# Side-chain swaps in a minibinder against an antitoxin Xre/MbcA/ParS-like domain

The target is an antitoxin Xre/MbcA/ParS-like toxin-binding domain-containing protein from Pseudomonadota.

Target sequence: MKVTCAKICKLDRRRSVVTAVSRKLDKTNRRALARMTTKVFQYWKLTNSNQLAMLGLSNASHSTLLRYRHGAPMASNRDLLERAGHILSIHKSLRLIFPQDRDLAYAWMTQRNQAFHGKSPVEVISEWGFTGLLMIRTYLDRCRQH

Starting binder sequence: SREDIRRVARELTENPRITVGELKRKFADAGFSEDMLYRIGREKAEVLLAAPPGASMEEIFEEVVARL

The predicted pose of the binder on its target:
Amino acid sequence: MKVTCAKICKLDRRRSVVTAVSRKLDKTNRRALARMTTKVFQYWKLTNSNQLAMLGLSNASHSTLLRYRHGAPMASNRDLLERAGHILSIHKSLRLIFPQDRDLAYAWMTQRNQAFHGKSPVEVISEWGFTGLLMIRTYLDRCRQH
Amino acid sequence: SREDIRRVARELTENPRITVGELKRKFADAGFSEDMLYRIGREKAEVLLAAPPGASMEEIFEEVVARL
Repeated sequence: MKVTCAKICKLDRRRSVVTAVSRKLDKTNRRALARMTTKVFQYWKLTNSNQLAMLGLSNASHSTLLRYRHGAPMASNRDLLERAGHILSIHKSLRLIFPQDRDLAYAWMTQRNQAFHGKSPVEVISEWGFTGLLMIRTYLDRCRQH
Repeated sequence: SREDIRRVARELTENPRITVGELKRKFADAGFSEDMLYRIGREKAEVLLAAPPGASMEEIFEEVVARL
């Protein structure tokens, strides 16, 4: 089904931040979130520093990242869970945009892009933090409206 | 208030790693819900994406305020 820009604006009528954690996730779901998110980081071939930046963690938090790779539950705080939700949504959007070329979908995150003034999406997130993550998510949401 | 929205938008630029929980604590007197803080961040991201190259951050903040 083809969705026009006008129809997408209606769908965005203050949609509850459902990817936000207006509800508290249980530990089992937070483990799944950690495994899925770190798996996506592997698909995108991110450095450890980039992975920490994606989650809003300091470079001193490498051990936390290692625990998430091994299935430790993500900490129960809204910012971390929101970031993880946006990361998974970005992954889903890229797979929908490039349905027959997963390598292109995964490479997109590290390729320089004129829409971001020559920066890659990863560079945007590293530079702008949480706002950068929202910029990438918003950009892809607009692309899917076509 | 508009000034409070501007303060949050500025903080998001000056402290890119700030969390929403930290924002809520830092700007507690403004009384924003977490949902409103996320909305401010989202509007800022949309304004940044639409902004021409070279737009000042003050122009960005004013547009964020105008959209809210």

Every structure and every effect on binding described here is a computational prediction, not a measurement.

## Trial 1: T19H and K44Q

The binder's loop residue Thr19 rests against the target's Asp79, and its Lys44, in helix 3, lies against the target's Thr131. With both swaps, computed binding goes up sharply, and this design becomes the running best.

His19 hydrogen-bonds to the backbone of target Leu55 and Gly56 and fits against Gly56, Asp79 and Leu80. Gln44 keeps the Thr131 contact, and binder Arg17 now meets Gly56. The larger, polar histidine ring plausibly bridges two stretches of the target, though the paired swaps cannot be credited separately.

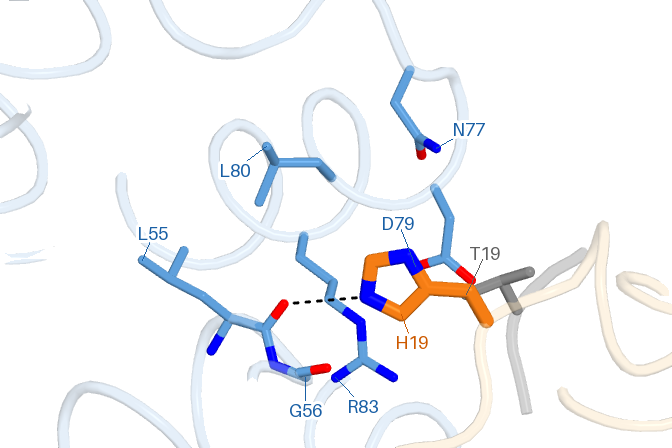
T19H near target Leu55, Gly56, Asp79 and Leu80, with the old side chain in gray, the new one in orange and target residues in blue. Throughout, dashed lines are the polar contacts of just the one model drawn; the discussion ignores those that don't recur across predictions.

## Trial 2: R17H

In the same binder loop, Arg17 lies along target Ala53 and Gly56 and hydrogen-bonds to Asn59 and the Leu57 backbone. Histidine here is predicted to destabilize the complex, so Arg17 stays.

His17 only grazes the target, including Ala53, Arg83 and Ser126. Binder Leu49 gains contact with target Tyr139, but the binder's Ile18 loses its backbone hydrogen bond to Arg83, and its His19 loses the Leu55 bond and the packing against Gly56. Arginine's reach and hydrogen-bond donors seem to seat the whole loop.

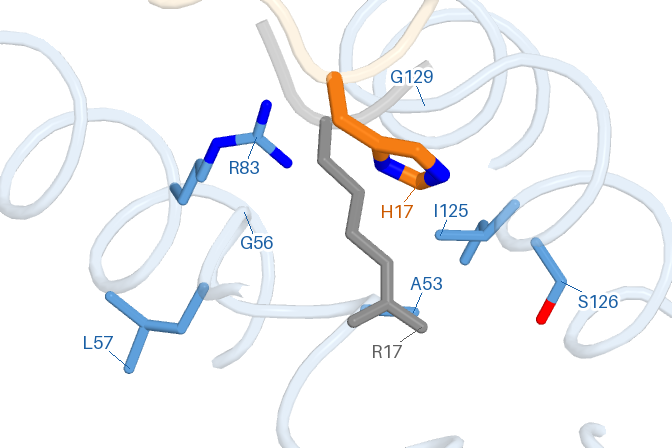
R17H with target Ala53, Gly56, Leu57, Arg83 and Ser126.

## Trial 3: E34D and E46L

Both swaps are in binder helix 3, where Glu34 forms a salt bridge with target Arg78 and Glu46 just brushes target Thr138 and Arg142. Computed binding drops steeply, and neither swap is kept.

The variant cannot be placed reliably on the target, so its contacts are unknown. Shortening one acid and removing another, each near a target arginine, could weaken charge pairing, but this trial does not separate the two.

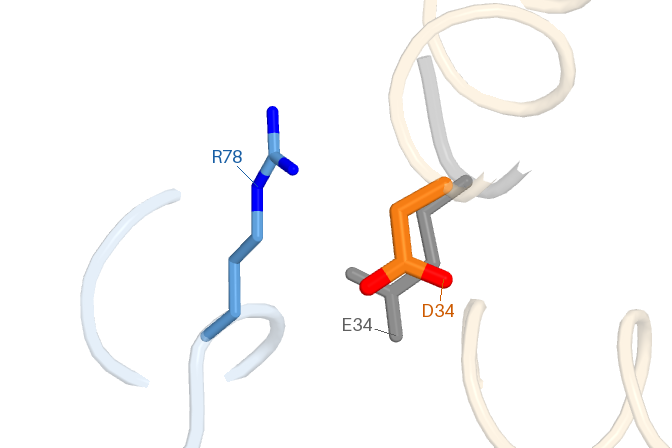
E34D beside target Arg78.

## Trial 4: L49K

Leu49, in binder helix 3, nestles against target Phe116, Met135 and Thr138. Lysine is predicted to destabilize the complex severely, and the running best is unchanged.

No dependable binding arrangement emerges. The likely problem is that a charged amino group is costly to bury in this largely nonpolar patch, which leucine fills well.

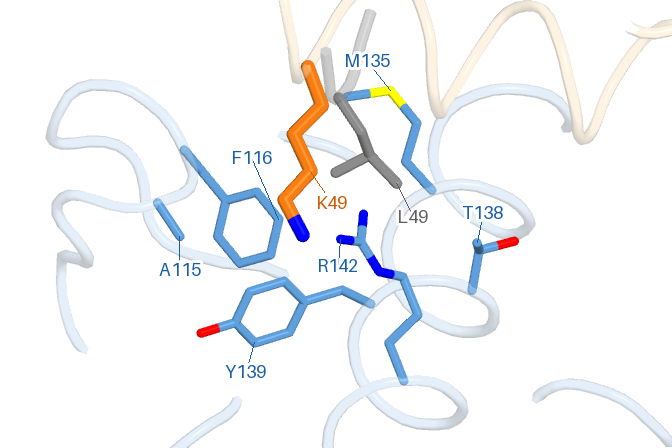
L49K among target Phe116, Met135, Thr138 and Tyr139.

## Trial 5: P16I and L49V

The binder's loop residue Pro16 sits against target Trp128, while its Leu49 covers the patch around target Met135. Together the swaps send computed binding far down, and both are discarded.

The variant's position on the target is uncertain. Both new residues are hydrophobic, so hydrophobicity alone is apparently not enough. Valine has less reach than leucine, and isoleucine lacks the ring with which proline restrains a loop. Either could matter.

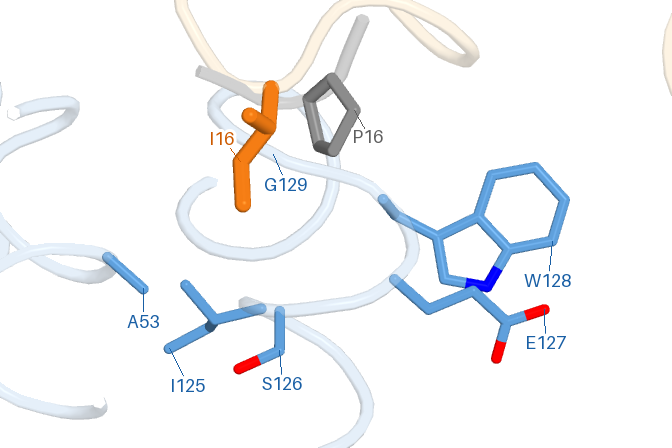
P16I near target Ser126, Glu127, Trp128 and Gly129.

## Trial 6: P16E and A45I

Binder Pro16 touches target Trp128, and binder Ala45, in helix 3, tucks against target Leu134 and Met135. The predicted result is a much less stable complex, so the running best stands.

There is no trustworthy model of the new contacts. Glutamate, like isoleucine, would relax the loop's backbone, and it brings negative charge near target Glu127. Isoleucine may also be too bulky for the space Ala45 occupies.

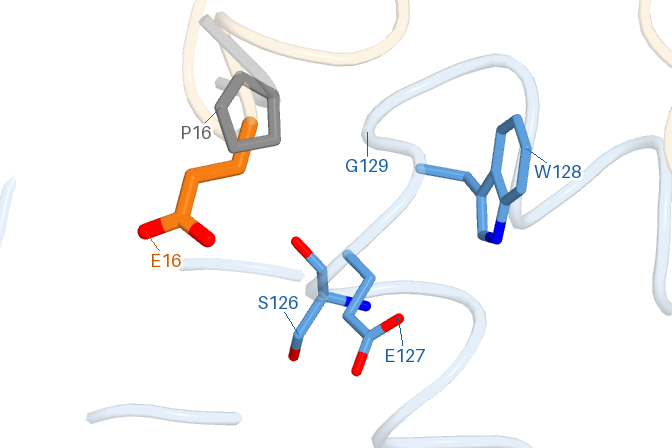
P16E near target Glu127 and Trp128.

## Trial 7: L48K

Binder Leu48, in helix 3, presses against target Trp128 and Met135. Computed binding goes down with lysine, and leucine is retained.

Lys48 still touches both residues and adds target Thr131, while binder Leu49 picks up target Tyr139. Lysine's hydrocarbon stem can probably stand in for part of leucine, but its charged tip suits these nonpolar neighbors poorly. Added contacts need not mean better predicted binding.

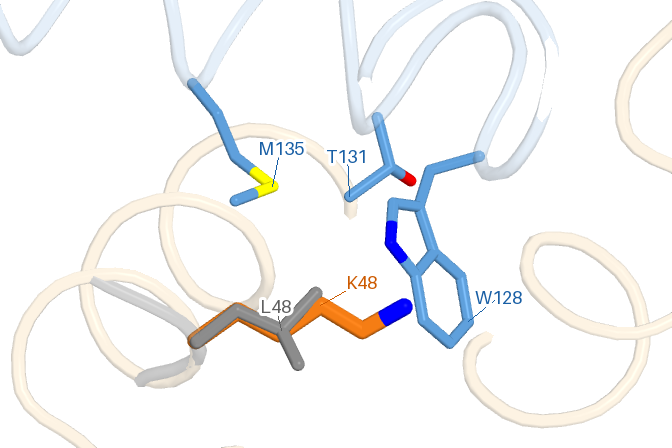
L48K with target Trp128, Thr131 and Met135.

## Trial 8: R17I and L48A

Binder Arg17 hydrogen-bonds to target Leu57 and Asn59, and binder Leu48 leans on target Trp128 and Met135. This pair is predicted to destabilize the complex greatly and is not carried forward.

The binder's placement becomes unreliable. Isoleucine's side chain cannot form hydrogen bonds, and alanine offers little of leucine's surface, so two separate parts of the interface may suffer at once.

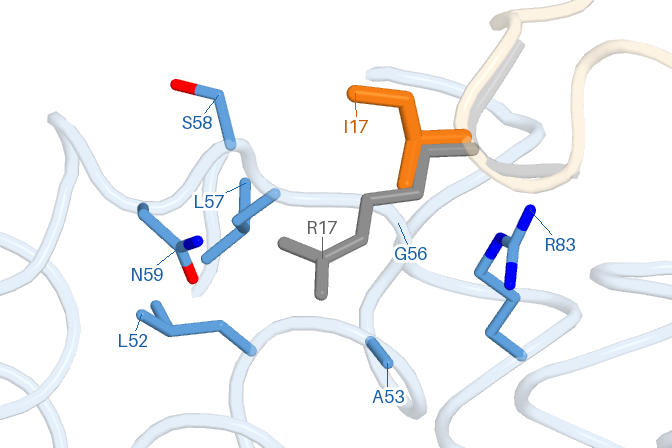
R17I near target Ala53, Gly56, Leu57 and Asn59.

## Trial 9: E34A and L48P

In binder helix 3, Glu34 pairs with target Arg78, and Leu48 contacts target Trp128 and Met135. A large fall in computed binding follows, leaving the running best as it is.

No clear bound structure is predicted. Alanine cannot make the salt bridge, and proline, which lacks a backbone NH, tends to distort helices. Either could account for the loss.

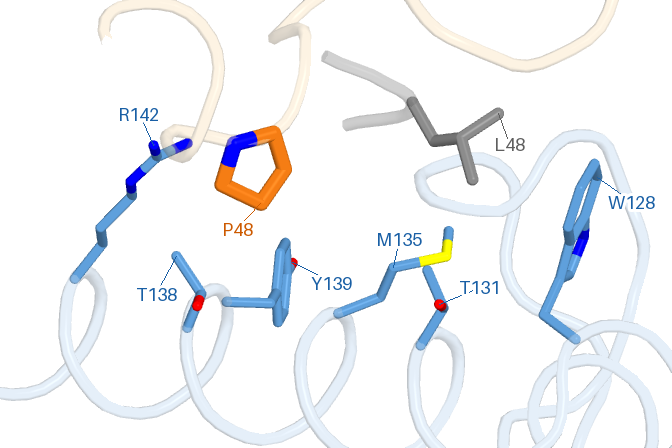
L48P, laid onto the earlier design's pose, with target Trp128, Thr131 and Met135.

## Trial 10: H19R and R42P

Binder His19 hydrogen-bonds to the backbone of target Leu55 and Gly56 and also meets Asp79 and Leu80. Binder Arg42, in helix 3, only skims target Leu134. The swaps are predicted to destabilize the complex strongly, and both are dropped.

The variant finds no convincing position. Arginine may fit poorly where the compact histidine ring sits, but a mid-helix proline could be damaging by itself, so this says little about position 19 alone.

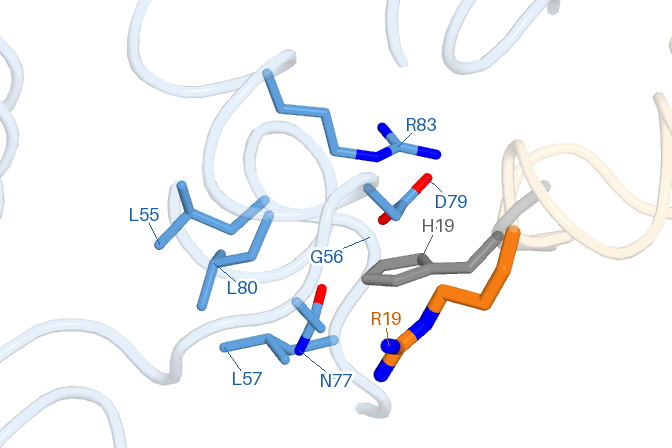
H19R near target Leu55, Gly56, Asp79 and Leu80.

## Trial 11: E34D

This time the only swap is at binder Glu34, the salt-bridge partner of target Arg78. Computed binding goes down sharply, so glutamate stays.

Asp34 still forms the salt bridge and lies against Arg78. Elsewhere, binder His19 loses its hydrogen bond to target Leu55 and its contact with Leu80, and binder Tyr38 leaves Arg78. New contacts from binder Pro16 to the target's Phe130 backbone and from binder Leu49 to target Tyr139 do not compensate. The shorter acid may hold its partner only by shifting the binder. This swap alone could also explain the loss in trial 3.

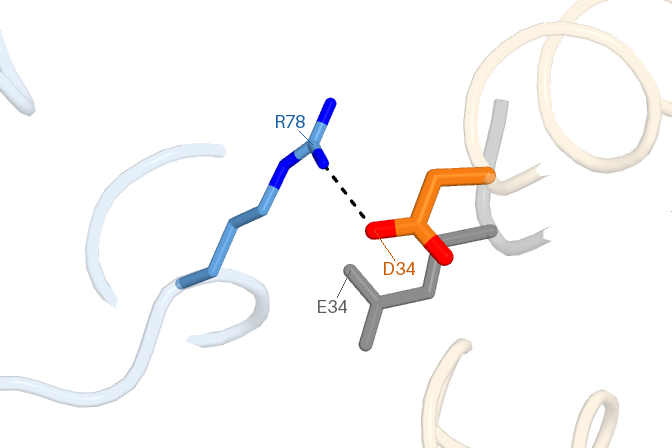
E34D next to target Arg78.

## Trial 12: R17F and V20A

Binder Arg17 reaches target Leu57 and Asn59, while binder Val20, in helix 2, hydrogen-bonds through its backbone to target Asp79. The complex is predicted to be far less stable, and the running best remains.

The modelled placement is too uncertain to read contacts from. Phenylalanine supplies bulk without arginine's hydrogen-bond donors. Alanine could in principle keep Val20's backbone bond, though its smaller side chain may loosen local packing.

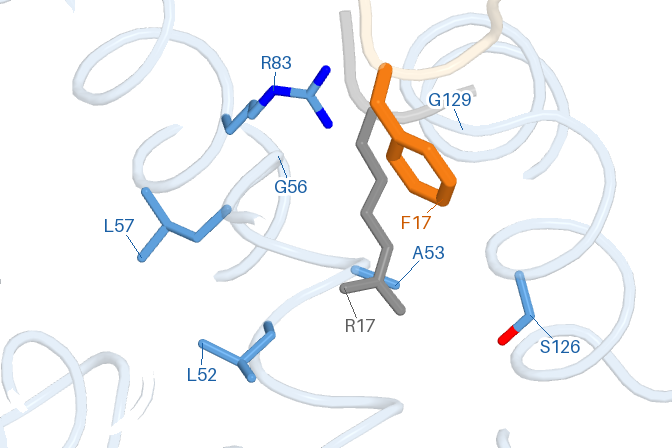
R17F near target Ala53, Gly56, Leu57 and Arg83.

## Trial 13: R17G

Glycine removes the binder side chain that runs past target Ala53 and Gly56 to Leu57 and Asn59. Computed binding plunges, and Arg17 is kept.

The variant has no well-defined place on the target. As a lone swap, this ties the loss to position 17. Glycine probably costs both arginine's contacts and some loop rigidity, which may be why it fares worse than histidine.

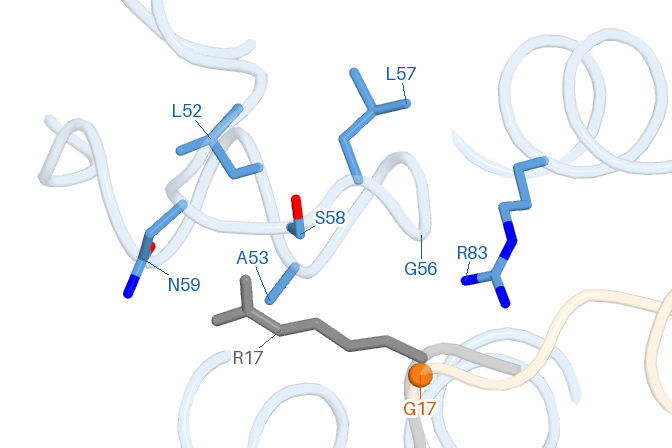
R17G with target Ala53, Gly56, Leu57 and Asn59.

## Trial 14: F27H

Phe27 lies in a binder loop and has no consistent contact with the target. Histidine is predicted to stabilize the complex, and F27H joins the running best.

His27 makes no lasting target contact either, so the contacts do not explain the gain. An indirect effect on the binder's shape is possible.

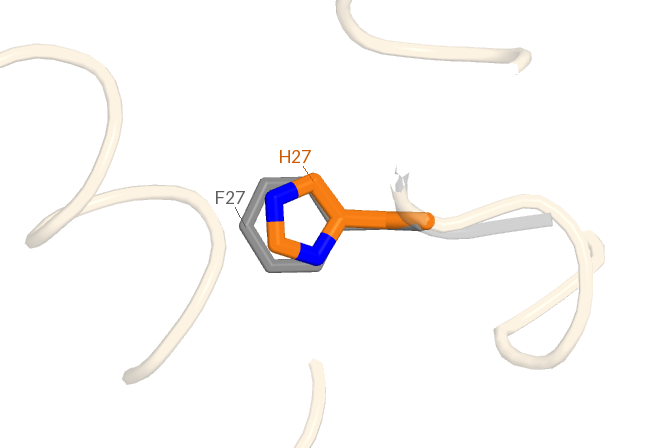
F27H, with no target residue close enough to be drawn.

## Trial 15: T13R

Thr13, in binder helix 1, rests against target Trp128. With arginine, computed binding goes up, and the swap is carried forward.

Arg13 keeps the Trp128 contact and adds a hydrogen bond to the backbone of target Glu127. Binder Pro16 now touches Glu127, and binder Gln44 reaches Trp128. A long side chain with a polar tip seems suited to lying along the tryptophan while bonding just beyond it.

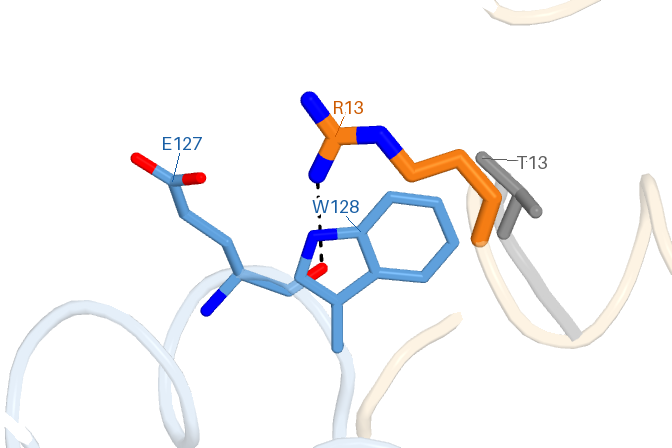
T13R with target Glu127 and Trp128.

## Trial 16: G41A and M57L

Binder Gly41, in helix 3, lightly contacts target Phe130, Thr131 and Leu134, and binder Met57, in helix 4, lies against target Trp128. The pair is predicted to stabilize the complex, and both swaps enter the running best.

Ala41 remains a light contact, and Leu57 stays on Trp128. Binder Phe61 gains contact with that tryptophan as binder Pro16 loses it, and binder Tyr38 adds a hydrogen bond to the target's Asp79 backbone. Alanine favors helices more than glycine does, and leucine is less flexible than methionine, so either might steady the binding surface.

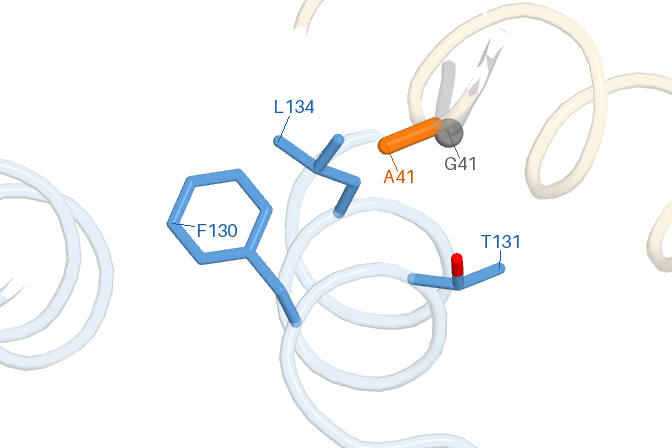
G41A near target Phe130, Thr131 and Leu134.

## Trial 17: A51S

Ala51, in a binder loop, only grazes target His117. Serine leaves computed binding about the same and is not adopted.

Ser51 forms a hydrogen bond to His117 through its backbone. Such a bond at the rim of the interface may simply replace one to water, for little net benefit.

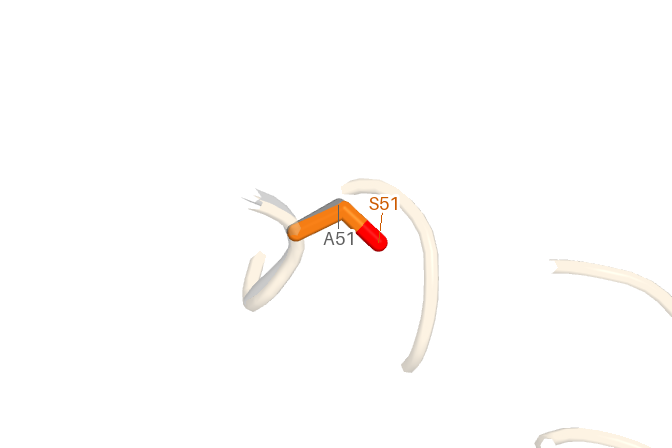
A51S, with no target residue close enough to be drawn.

## Trial 18: R13K and E46R

Binder Arg13 lies against target Glu127 and Trp128 and bonds to the Glu127 backbone. In the running best, binder Glu46 forms a salt bridge with target Arg142. The predicted stability of the complex hardly changes, so neither swap is taken up.

Lys13 keeps the packing and trades the backbone bond for a salt bridge with Glu127. Arg46 makes only a glancing contact with Arg142, and binder Phe61 loses target Trp128. Either long, basic residue may serve at position 13, and the Glu46 bridge may be dispensable, although opposing effects could be cancelling.

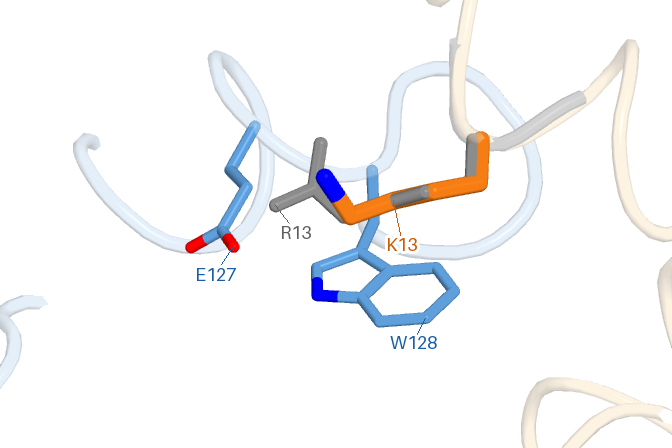
R13K with target Glu127 and Trp128.

## Trial 19: R17Q and I18E

Binder Arg17 now hydrogen-bonds to target Asn59 and the backbone of Ser49 and Leu57. Its loop neighbor Ile18 bonds through its own backbone to target Arg83. Computed binding falls a long way, and the running best is unchanged.

The variant cannot be positioned with confidence. Glutamine is polar, but shorter than arginine and uncharged, so it probably cannot reproduce those bonds. Glutamate at position 18 may disturb the loop further.

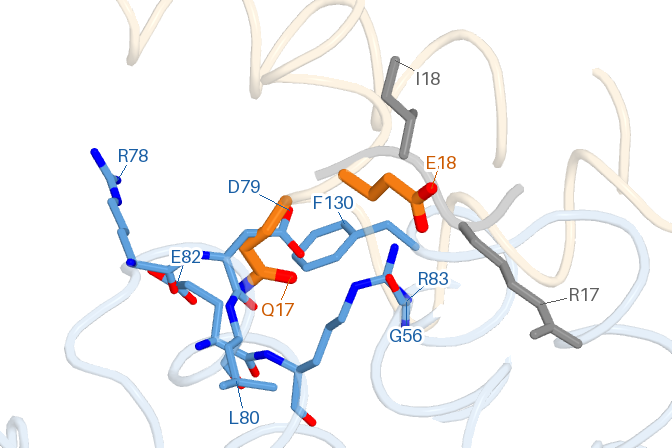
R17Q and I18E, laid onto the earlier design's pose, near target Gly56, Asp79, Glu82 and Arg83.

## The overall best design

The best design is the one from trial 16, carrying T13R, T19H, F27H, G41A, K44Q and M57L. Its computed binding is far above that of the start, and its interface is predicted with confidence.

Final binder sequence: SREDIRRVARELRENPRIHVGELKRKHADAGFSEDMLYRIAREQAEVLLAAPPGASLEEIFEEVVARL

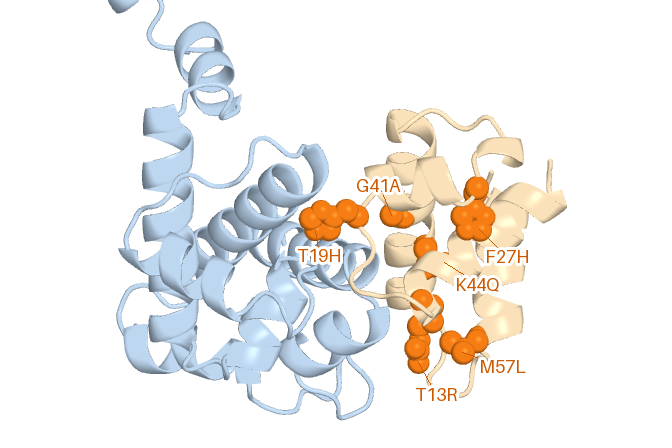
The final complex, with the target in pale blue, the binder in pale orange and side chains that differ from the start as orange spheres.

## What this target wants from a binder

The predictions favor a binder loop that hydrogen-bonds to the target's backbone around Leu55 to Leu57. Binder Arg17 has the clearest support, since every variant replacing it loses computed binding. His19 adds bonds to target Leu55, Gly56 and Asn77, though it arrives together with Gln44, which ends up bonded to target Thr131. Nearby, target Arg78 pairs with binder Glu34 and Asp35 and touches binder Tyr38. Position 34 appears to need glutamate's length as well as its charge.

The target's Trp128, Leu134, Met135 and Tyr139 favor well-fitted nonpolar partners. The binder supplies leucines at 48 and 49, a small Ala45, and Leu57, Ile60 and Phe61 around the tryptophan. A long, basic side chain at binder position 13 suits the edge by target Glu127. His27 is favored too, for reasons the contacts do not show.

The predictions argue against lysine at binder positions 48 and 49, a shorter acid at 34 and replacing Arg17. With less certainty, because these changes come only in pairs, they also disfavor prolines in helix 3, extra bulk at 45, smaller side chains at 48 and 49, and losing Pro16.